# Fitting a helical minibinder to a Nocardia protein

A protein surface that mixes hydrocarbon, exposed backbone and charge asks a binder for several things at once. Nonpolar side chains need covering, while polar groups that lose their water need new partners. The target here, a gamma-glutamylcyclotransferase family protein from Nocardia, poses that problem to a 69-residue minibinder.

Target sequence: MERFETPDADTRAVAPIGNGTADPRRLGFVRGVDDVLFVYGTLQFPAVLIELLGHCPSLEPVEVSGWRVAALPGRLYPGLVSRPASVAGGVLLTGLADAEWKVLDAFEDAEYDLSPLVVPGHARVLTYVWTAEVSPEDWDADRFALDHLAEFTARCVRWRAGLSTF

Starting binder: RTRAQRMYLRALRLQRRLAREQRARRRRGEDPELVDRLSRIVQRSINAMDAGSLELREEEEREAARRAQ

The predicted pose of the binder on its target:
């Protein structure tokens, strides 16, 4: 059963857009606490992680060559796409339990794929790769944090409360 | 004591732990740019938690005003 968003609402473009259900296909490779998640957008902020998970997982800052953190048309959150000359900055989240993987996957746009990522020094890294169109601009994490993070975090509270009712 | 206060304190403890890790990485000759980026991300999160607390307080004040009609 599909949910349809109301057209032309600013709040819908800002809101977390997962349908509240983890995708078993997307999570099929995940081995829980043994896998590491590279995040480069809204999930790199402790304010968001704490609202979604109730705590902040272990964070390790990294850069990953060959990837671009791109702005997305009509969305406040970014996408990761392959670009040989680019470097994507972000963090590694470690120690995620199975339930936490499900919450984060339920939070993520259906147009992401969960894919392996080569990060030196780490054996099993996964990341959400964007599969649709991107904007020409790179995504600006600092501008997002200044302009949108507080409101985005407040919406995560409501999203998470709605998820709990399942 | 409140949930918002507990989460804010967790973020401050995180900032302290990351500062220690940042210094350790610098002693090992590791990339200082990652340290700067992460410190900014954590600080922006702390600031956002402050703004979110103000929004909740303002909403409660509006509700109280409606109830007092």
């Amino acid at each position: 059963m599909e949910r349809f968003e109301t057209p032309d609402a600013d709040t819908r473009a800002v809101a977390p857009i997962g349908n509240g259900t983890a995708d078993p296909r997307r999570l099929g490779f995940v081995r829980g606490v043994d896998d590491v998640l590279f995040v480069y957008g809204t999930l790199q902020f402790p304010a968001v992680l704490i609202e979604l998970l109730g705590h902040c997982p272990s964070l390790e800052p990294v850069e990953v060559s060959g990837w671009r953190v791109a702005a997305l048309p009509g969305r406040l959150y970014p996408g990761l796409v392959s670009r040989p000359a680019s470097v994507a900055g972000g963090v590694l989240l470690t120690g995620l339990a199975d339930a936490e993987w499900k919450v984060l996957d339920a939070f993520e746009d259906a147009e992401y794929d969960l894919s392996p990522l080569v990060v030196p020094g780490h054996a099993r890294v996964l990341t959400y790769v964007w599969t649709a169109e991107v904007s020409p601009e790179d995504w600006d994490a600092d501008r997002f944090a200044l302009d949108h993070l507080a409101e985005f975090t407040a919406r995560c509270v409501r999203w998470r409360a709605g998820l709990s009712t399942f | 004591r409140t949930r918002a206060q507990r989460m804010y304190l967790r973020a401050l403890r995180l900032q302290r732990r990351l500062a220690r890790e940042q210094r350790a990485r610098r002693r090992r000759g590791e990339d200082p740019e990652l340290v700067d980026r992460l410190s900014r991300i954590v600080q922006r999160s702390i600031n956002a938690m402050d703004a979110g607390s103000l929004e909740l307080r303002e909403e409660e004040e509006r509700e109280a005003a409606r109830r007092a009609q």

The binder uses two helices. On the first, M7 and L14 rest against target I50 and P46. On the second, L34 and L38 meet target P61, I41 covers target Q44 and F45, and A48 sits against target L149 and A150. Binder R3 and R44 form salt bridges with target E51 and D142, respectively.

Every structure and binding outcome below is a computational prediction, not a measurement. Each variant is built from, and compared with, the current lead, which is initially the starting binder.

## Variant 1: A48P

After A48P, the binder is predicted to bind far more loosely. The alanine lies in helix 2, against target L149 and A150, and with proline there no reliable pose emerges. Proline lacks the backbone NH that a helix needs for hydrogen bonding, so it probably distorts this stretch. The starting binder remains the current lead.

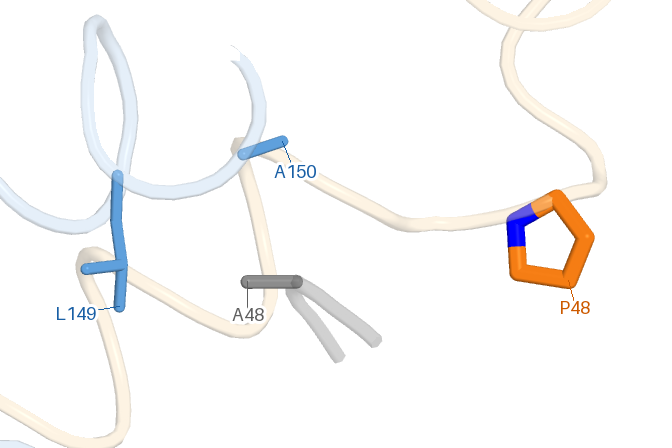
A48P overlaid on the earlier pose near target L149 and A150, with the old side chain gray, the new one orange and target residues blue. Only one of the repeated predictions is pictured each time, with dashes for its possible hydrogen bonds; the discussion ignores those that don't recur across predictions.

## Variant 2: R44A

The predicted effect of R44A is strongly favorable. In helix 2, the arginine pairs with target D142 and leans on A145, whereas alanine only grazes target F45, A145 and L149. Helix 1 changes its contacts too: binder R17 gains hydrogen bonds to the backbone of target C56 and P57, while R3 loses target E51 and M7 loses target I50.

A long, charged side chain may cost more beside this largely nonpolar patch than its salt bridge repays. R44A is carried forward in the current lead.

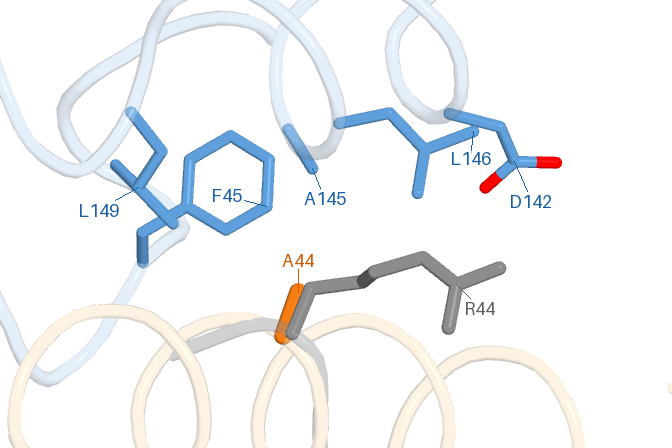
R44A among target F45, D142, A145, L146 and L149.

## Variant 3: R25Q and A48S

The computed call for R25Q with A48S is that binding is sharply down. In helix 1, R25 hydrogen-bonds to the backbone of target L59 and pairs with target E60; glutamine trades both for contact with target P61. Serine at 48 still touches target L149 and A150, but brings a hydroxyl to nonpolar neighbors. Either change could be responsible, and neither is kept.

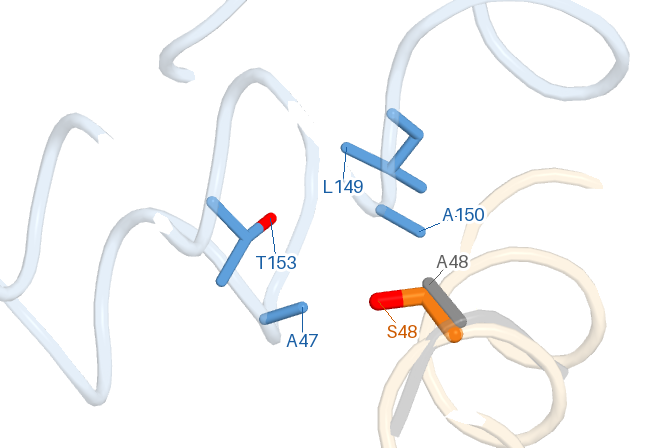
A48S beside target A47, L149, A150 and T153.

## Variant 4: R17K and R25F

Under R17K and R25F, predicted affinity falls steeply. Both helix 1 arginines donate hydrogen bonds to target backbone, R17 at C56 and P57, and R25 at L59. Lysine keeps the charge but lacks arginine's broad, flat array of donors, and phenylalanine's ring has none. The variant cannot be placed with confidence, and the current lead stands.

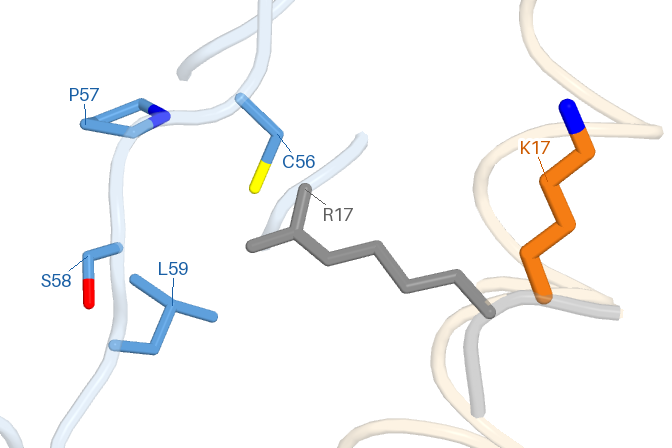
R17K overlaid on the earlier pose along target C56, P57, S58 and L59.

## Variant 5: I41V and A48N

With I41V and A48N, the binder is expected to bind much more weakly. The shorter valine in helix 2 still reaches target Q44 and F45, but asparagine keeps only target A150, losing L149. The binder shifts, with R10 leaving target I50 and R17 leaving target C56. A larger, polar residue at 48 may push it out of position, though valine could contribute. Both replacements are dropped.

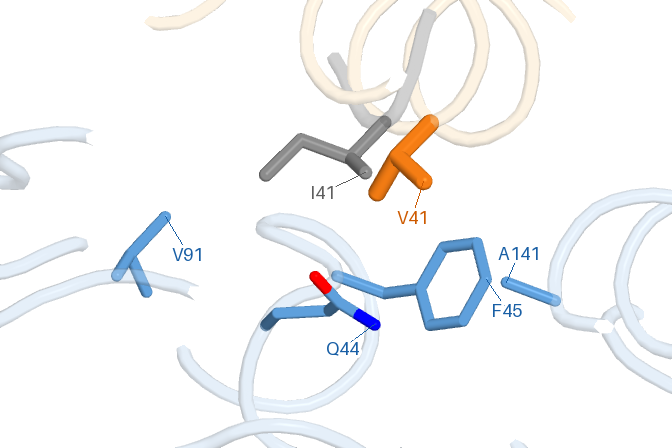
I41V near target Q44, F45, V91 and A141.

## Variant 6: R40P

R40P is predicted to be highly unfavorable. The arginine only brushes target D142, yet the proline variant has no dependable pose. With so little direct contact to lose, the likelier cause is a disrupted helix 2, right beside binder I41. The current lead is unchanged.

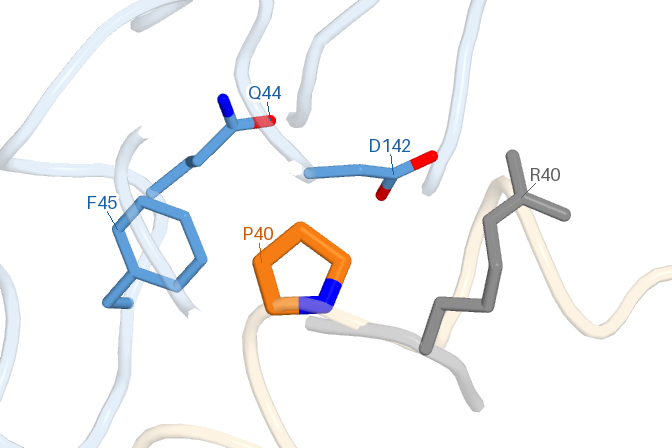
R40P overlaid on the earlier pose near target Q44, F45 and D142.

## Variant 7: L34F

For L34F, the prediction is that binding is down. Leucine, early in helix 2, lies across target P61, V62 and E63. Phenylalanine makes no lasting contact, and the variant trails even though binder L14 picks up target I50. The rigid ring may suit this strand surface less well than a branched side chain, so leucine stays.

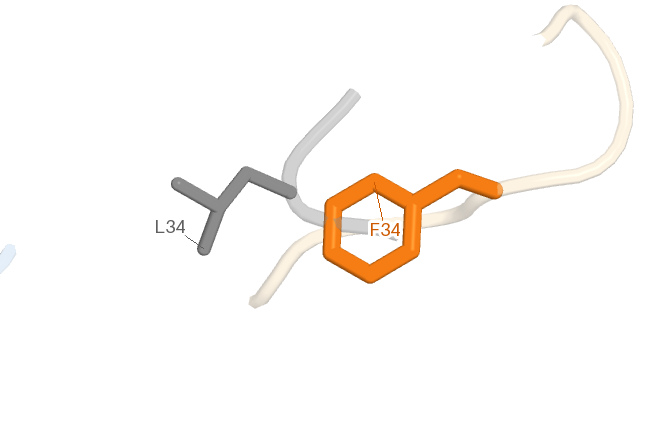
L34F with the earlier binder overlaid on the new pose, and no target residue near enough to draw.

## Variant 8: L14W and S45H

Under L14W and S45H, modelled affinity drops a long way. L14 in helix 1 and S45 in helix 2 both touch target P46, and the serine also contacts target A47 and hydrogen-bonds to its backbone. No trustworthy pose survives the change. Two larger rings converging on one spot plausibly crowd it, and the pair is discarded.

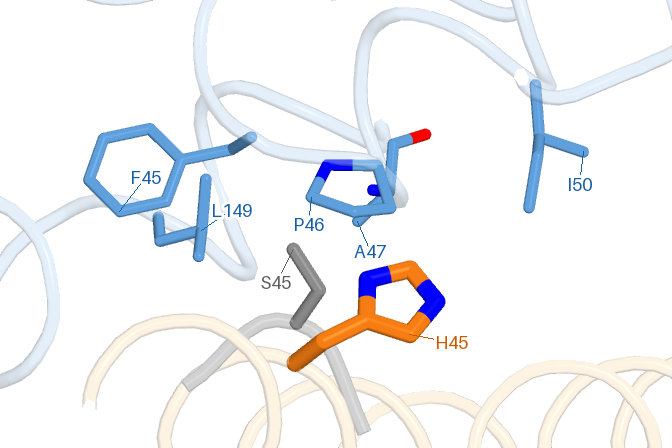
S45H overlaid on the earlier pose beside target F45, P46, A47, I50 and L149.

## Variant 9: R10I and V42P

After R10I and V42P, predicted binding is far weaker. R10 in helix 1 lies against target I50, while V42 in helix 2 hardly reaches target P46. The variant yields no convincing complex and is set aside. A proline within the helix is the natural suspect, but its effect cannot be separated from the isoleucine's.

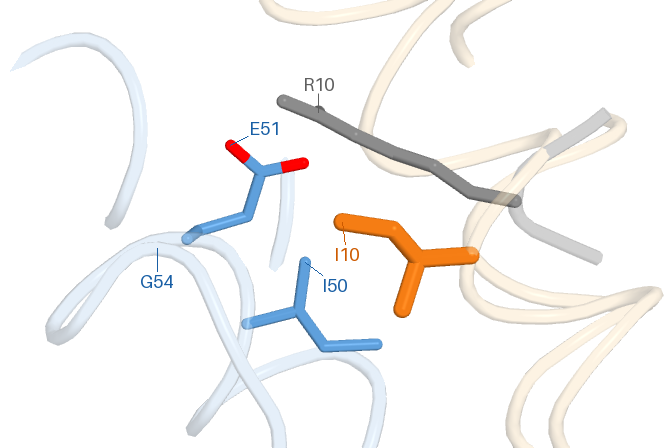
R10I overlaid on the earlier pose near target I50, E51 and G54.

## Variant 10: R17P

R17P has an unfavorable predicted effect. Proline gives up the arginine's hydrogen bonds to target C56 and P57 and holds no stable contact of its own. Binder R3 and L14 gain contacts with target V157 and I50, respectively, apparently without making up the difference. Lost hydrogen bonds and strain in helix 1 could both matter, and R17 is retained.

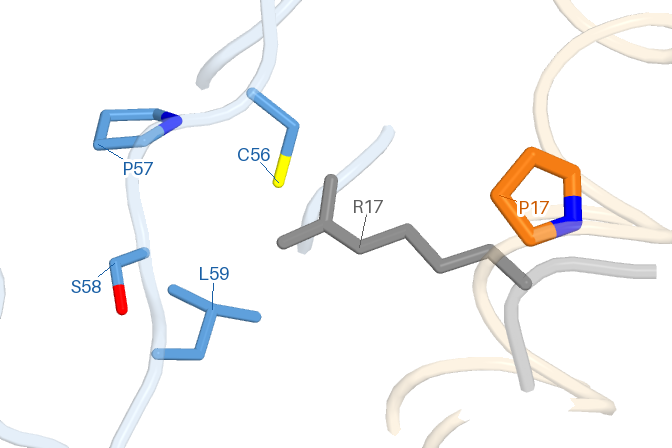
R17P beside target C56, P57, S58 and L59.

## Variant 11: L14F and A48D

The computed call for L14F with A48D is that binding is far down. Phenylalanine adds bulk where L14 meets target P46, and aspartate puts a charge where A48 meets target L149 and A150. Crowding and the cost of stripping water from a carboxylate are both plausible explanations. The pose is too uncertain to read, and neither replacement is adopted.

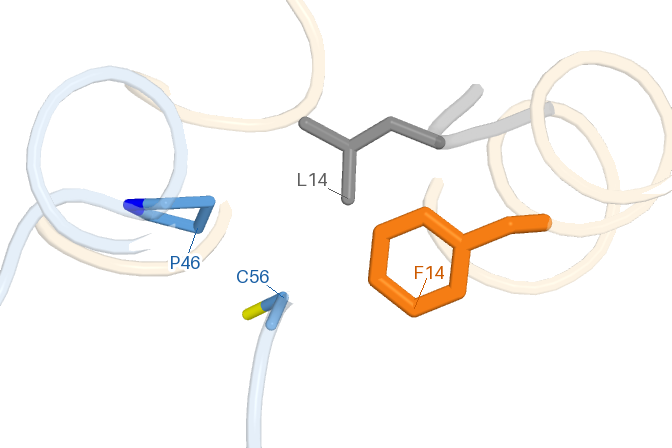
L14F overlaid on the earlier pose near target P46 and C56.

## Variant 12: L38F and E60D

Under L38F and E60D, predicted affinity moves upward. In helix 2, phenylalanine keeps leucine's contacts with target L59 and P61 and extends to V91. Binder L14, L18 and R25 also gain contacts, with target C56, P46 and P61 in turn. Position 60 has no persistent target contact as either acid. Fuller coverage of the nonpolar strand surface is an appealing explanation, although L38F is not tested alone. Both replacements join the current lead.

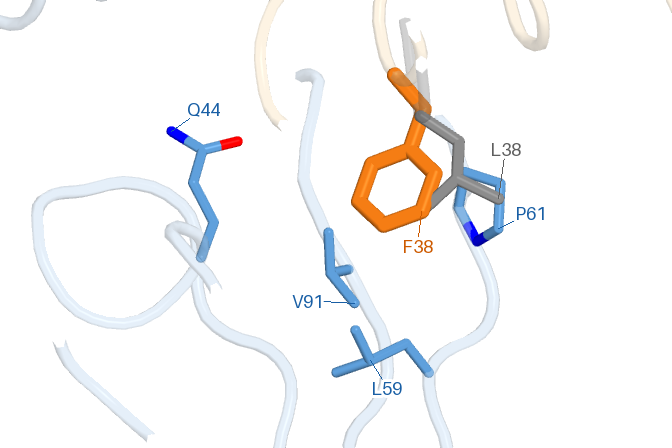
L38F among target Q44, L59, P61 and V91.

## Variant 13: R17K and R37A

After R17K and R37A, the binder is expected to hold on much more loosely. R37 in helix 2 hydrogen-bonds to target Q44 and the backbone of target G89, which alanine's methyl cannot do. Lysine again alters the donor facing target C56 and P57. No credible pose results, perhaps because both helices have a polar anchor disturbed. The current lead keeps both arginines.

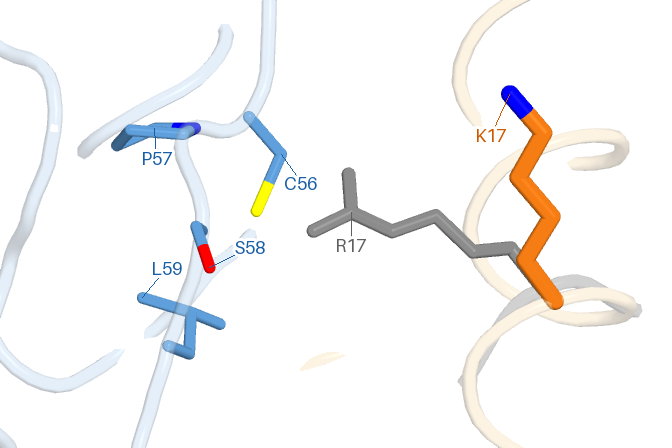
R17K overlaid on the earlier pose beside target C56, P57, S58 and L59.

## Variant 14: R25Y and A44F

Together, R25Y and A44F are predicted to be very unfavorable. Tyrosine loses the arginine's backbone hydrogen bond at target L59 and its contact with P61. Phenylalanine at 44 finds no steady partner where alanine skims target F45, A145 and L149. The binder moves, costing R37 its bond to target G89 and F38 its contact with target V91. Either ring might trigger the shift, and neither is kept.

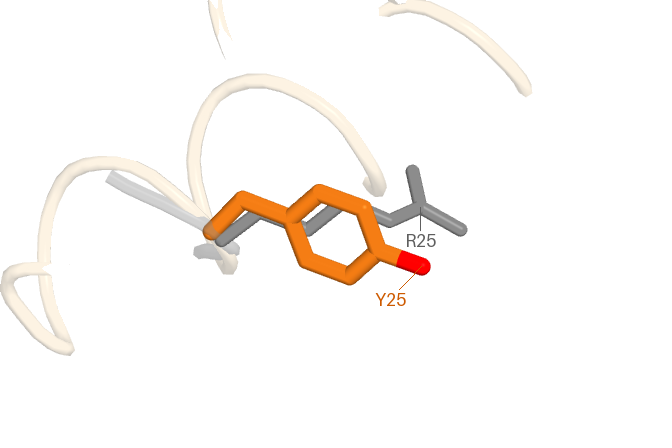
R25Y with the earlier binder overlaid on the new pose, and no target residue within drawing range.

## Variant 15: L34F and I41V

For L34F with I41V, computed binding is sharply down. This time F34 touches target P61 and V62, as leucine does, and adds E63. V41 still meets target Q44 and F45, but binder R37, lying between the two replacements, loses its hydrogen bond to target G89. The largely preserved contacts do little to explain so big a drop. The current lead stands.

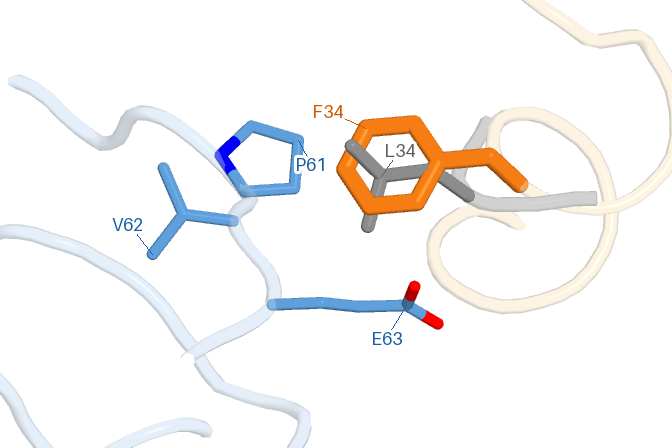
L34F against target P61, V62 and E63.

## Variant 16: R40N and A44F

Under R40N and A44F, predicted affinity barely moves. Asparagine gives up the salt bridge that R40 makes with target D142 in the current lead, while F44 nestles against target F45, D142, A145 and L146. Helix 1 exchanges several contacts as well, so gains and losses may cancel.

Position 44 can evidently hold a ring in this setting, which suggests that size alone is not arginine's problem there and casts suspicion on R25Y in variant 14. The pair is not carried forward.

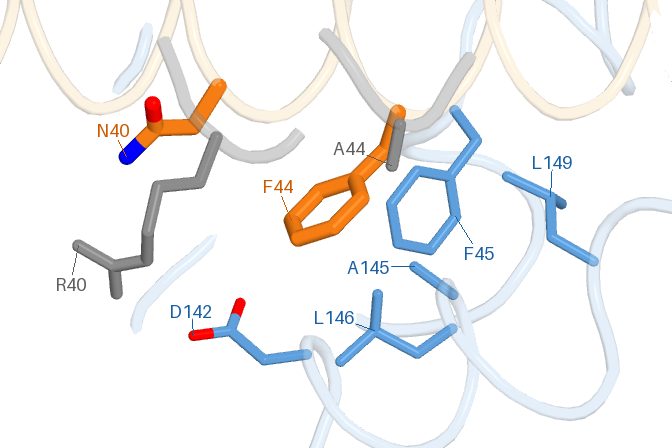
A44F and R40N near target F45, D142, A145, L146 and L149.

## Variant 17: A11G and Q22E

After A11G and Q22E, the binder is predicted to bind more tightly. Neither helix 1 position makes sustained contact with the target, before or after. Elsewhere, binder R37 gains hydrogen bonds to the backbone of target V62 and G90, and binder R3 reaches target V157, while the contacts that L14, L18 and R25 gained in variant 12 disappear. The effect seems indirect, and the contacts do not reveal its cause. Both replacements enter the current lead.

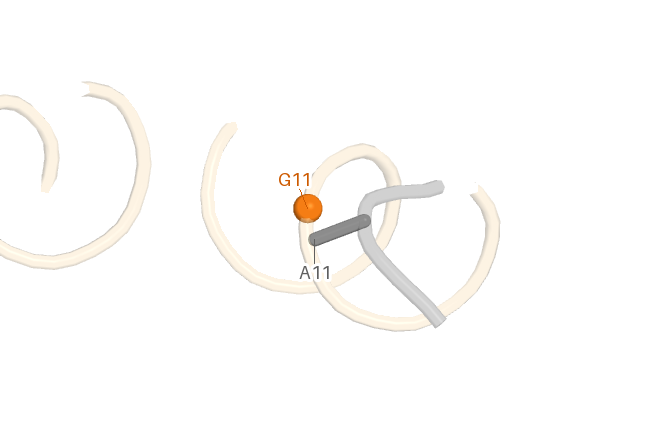
A11G, with no target residue close enough to be drawn.

## Variant 18: E55K

E55K has essentially no predicted effect. The helix 2 glutamate makes only glancing contact with target F4, A150, E151, A154 and R158. Lysine settles against target A150 and E151 and forms a salt bridge with the latter. Water competes well for surface charges, which may be why the new pair adds so little. E55 stays.

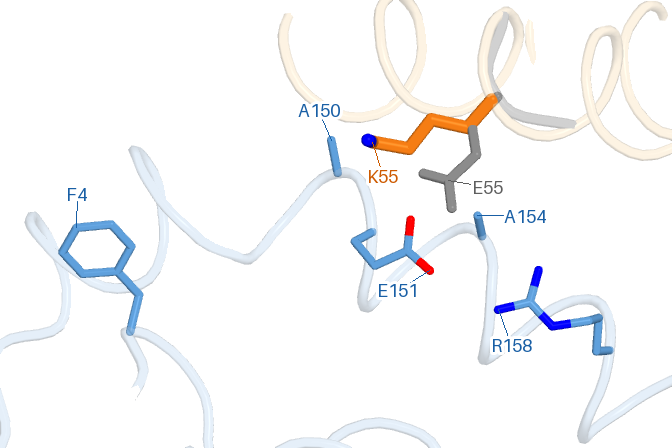
E55K near target F4, A150, E151, A154 and R158.

## What this target wants from a binder

The best design is variant 17, carrying A11G, Q22E, L38F, R44A and E60D. It has a confidently modelled interface and is predicted to bind far better than the starting binder.

Final binder: RTRAQRMYLRGLRLQRRLAREERARRRRGEDPELVDRFSRIVQASINAMDAGSLELREEDEREAARRAQ

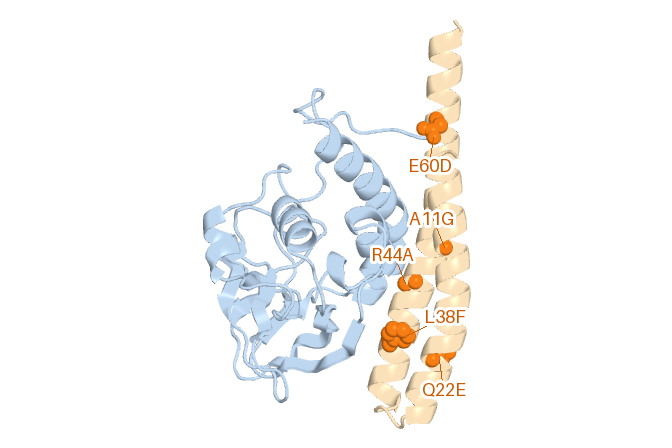
The final complex, with the target pale blue, the binder pale orange and side chains that differ from the start as orange spheres.

The predictions favor a nonpolar face built mainly from helix 2. Binder L34 covers target P61, F38 meets target L59, I41 meets target F45, M49 lies on target A47 and I50, and L56 reaches target A154 and V157. From helix 1, L14 covers target P46 and I50. Leucine is preferred to phenylalanine at 34, and alanine to arginine at 44. Small residues appear to suit 45 and 48: serine to bond with the backbone of target A47, and alanine to fit against target L149 and A150.

Around that face, the predictions favor arginines that reach target backbone: R17 to C56, R25 to L59, and R37 to V62 and G90. Binder R10 and E59 pair with target E51 and R158, respectively, though the results at 44 and 55 show that a salt bridge need not improve a design.

The clearest thing to avoid is proline within either helix. Polar residues at 48, rings at 14 or 45, valine at 41, and replacements for R25 or R37 also accompany poorer predictions, but each appears only alongside another change, so those warnings are less certain.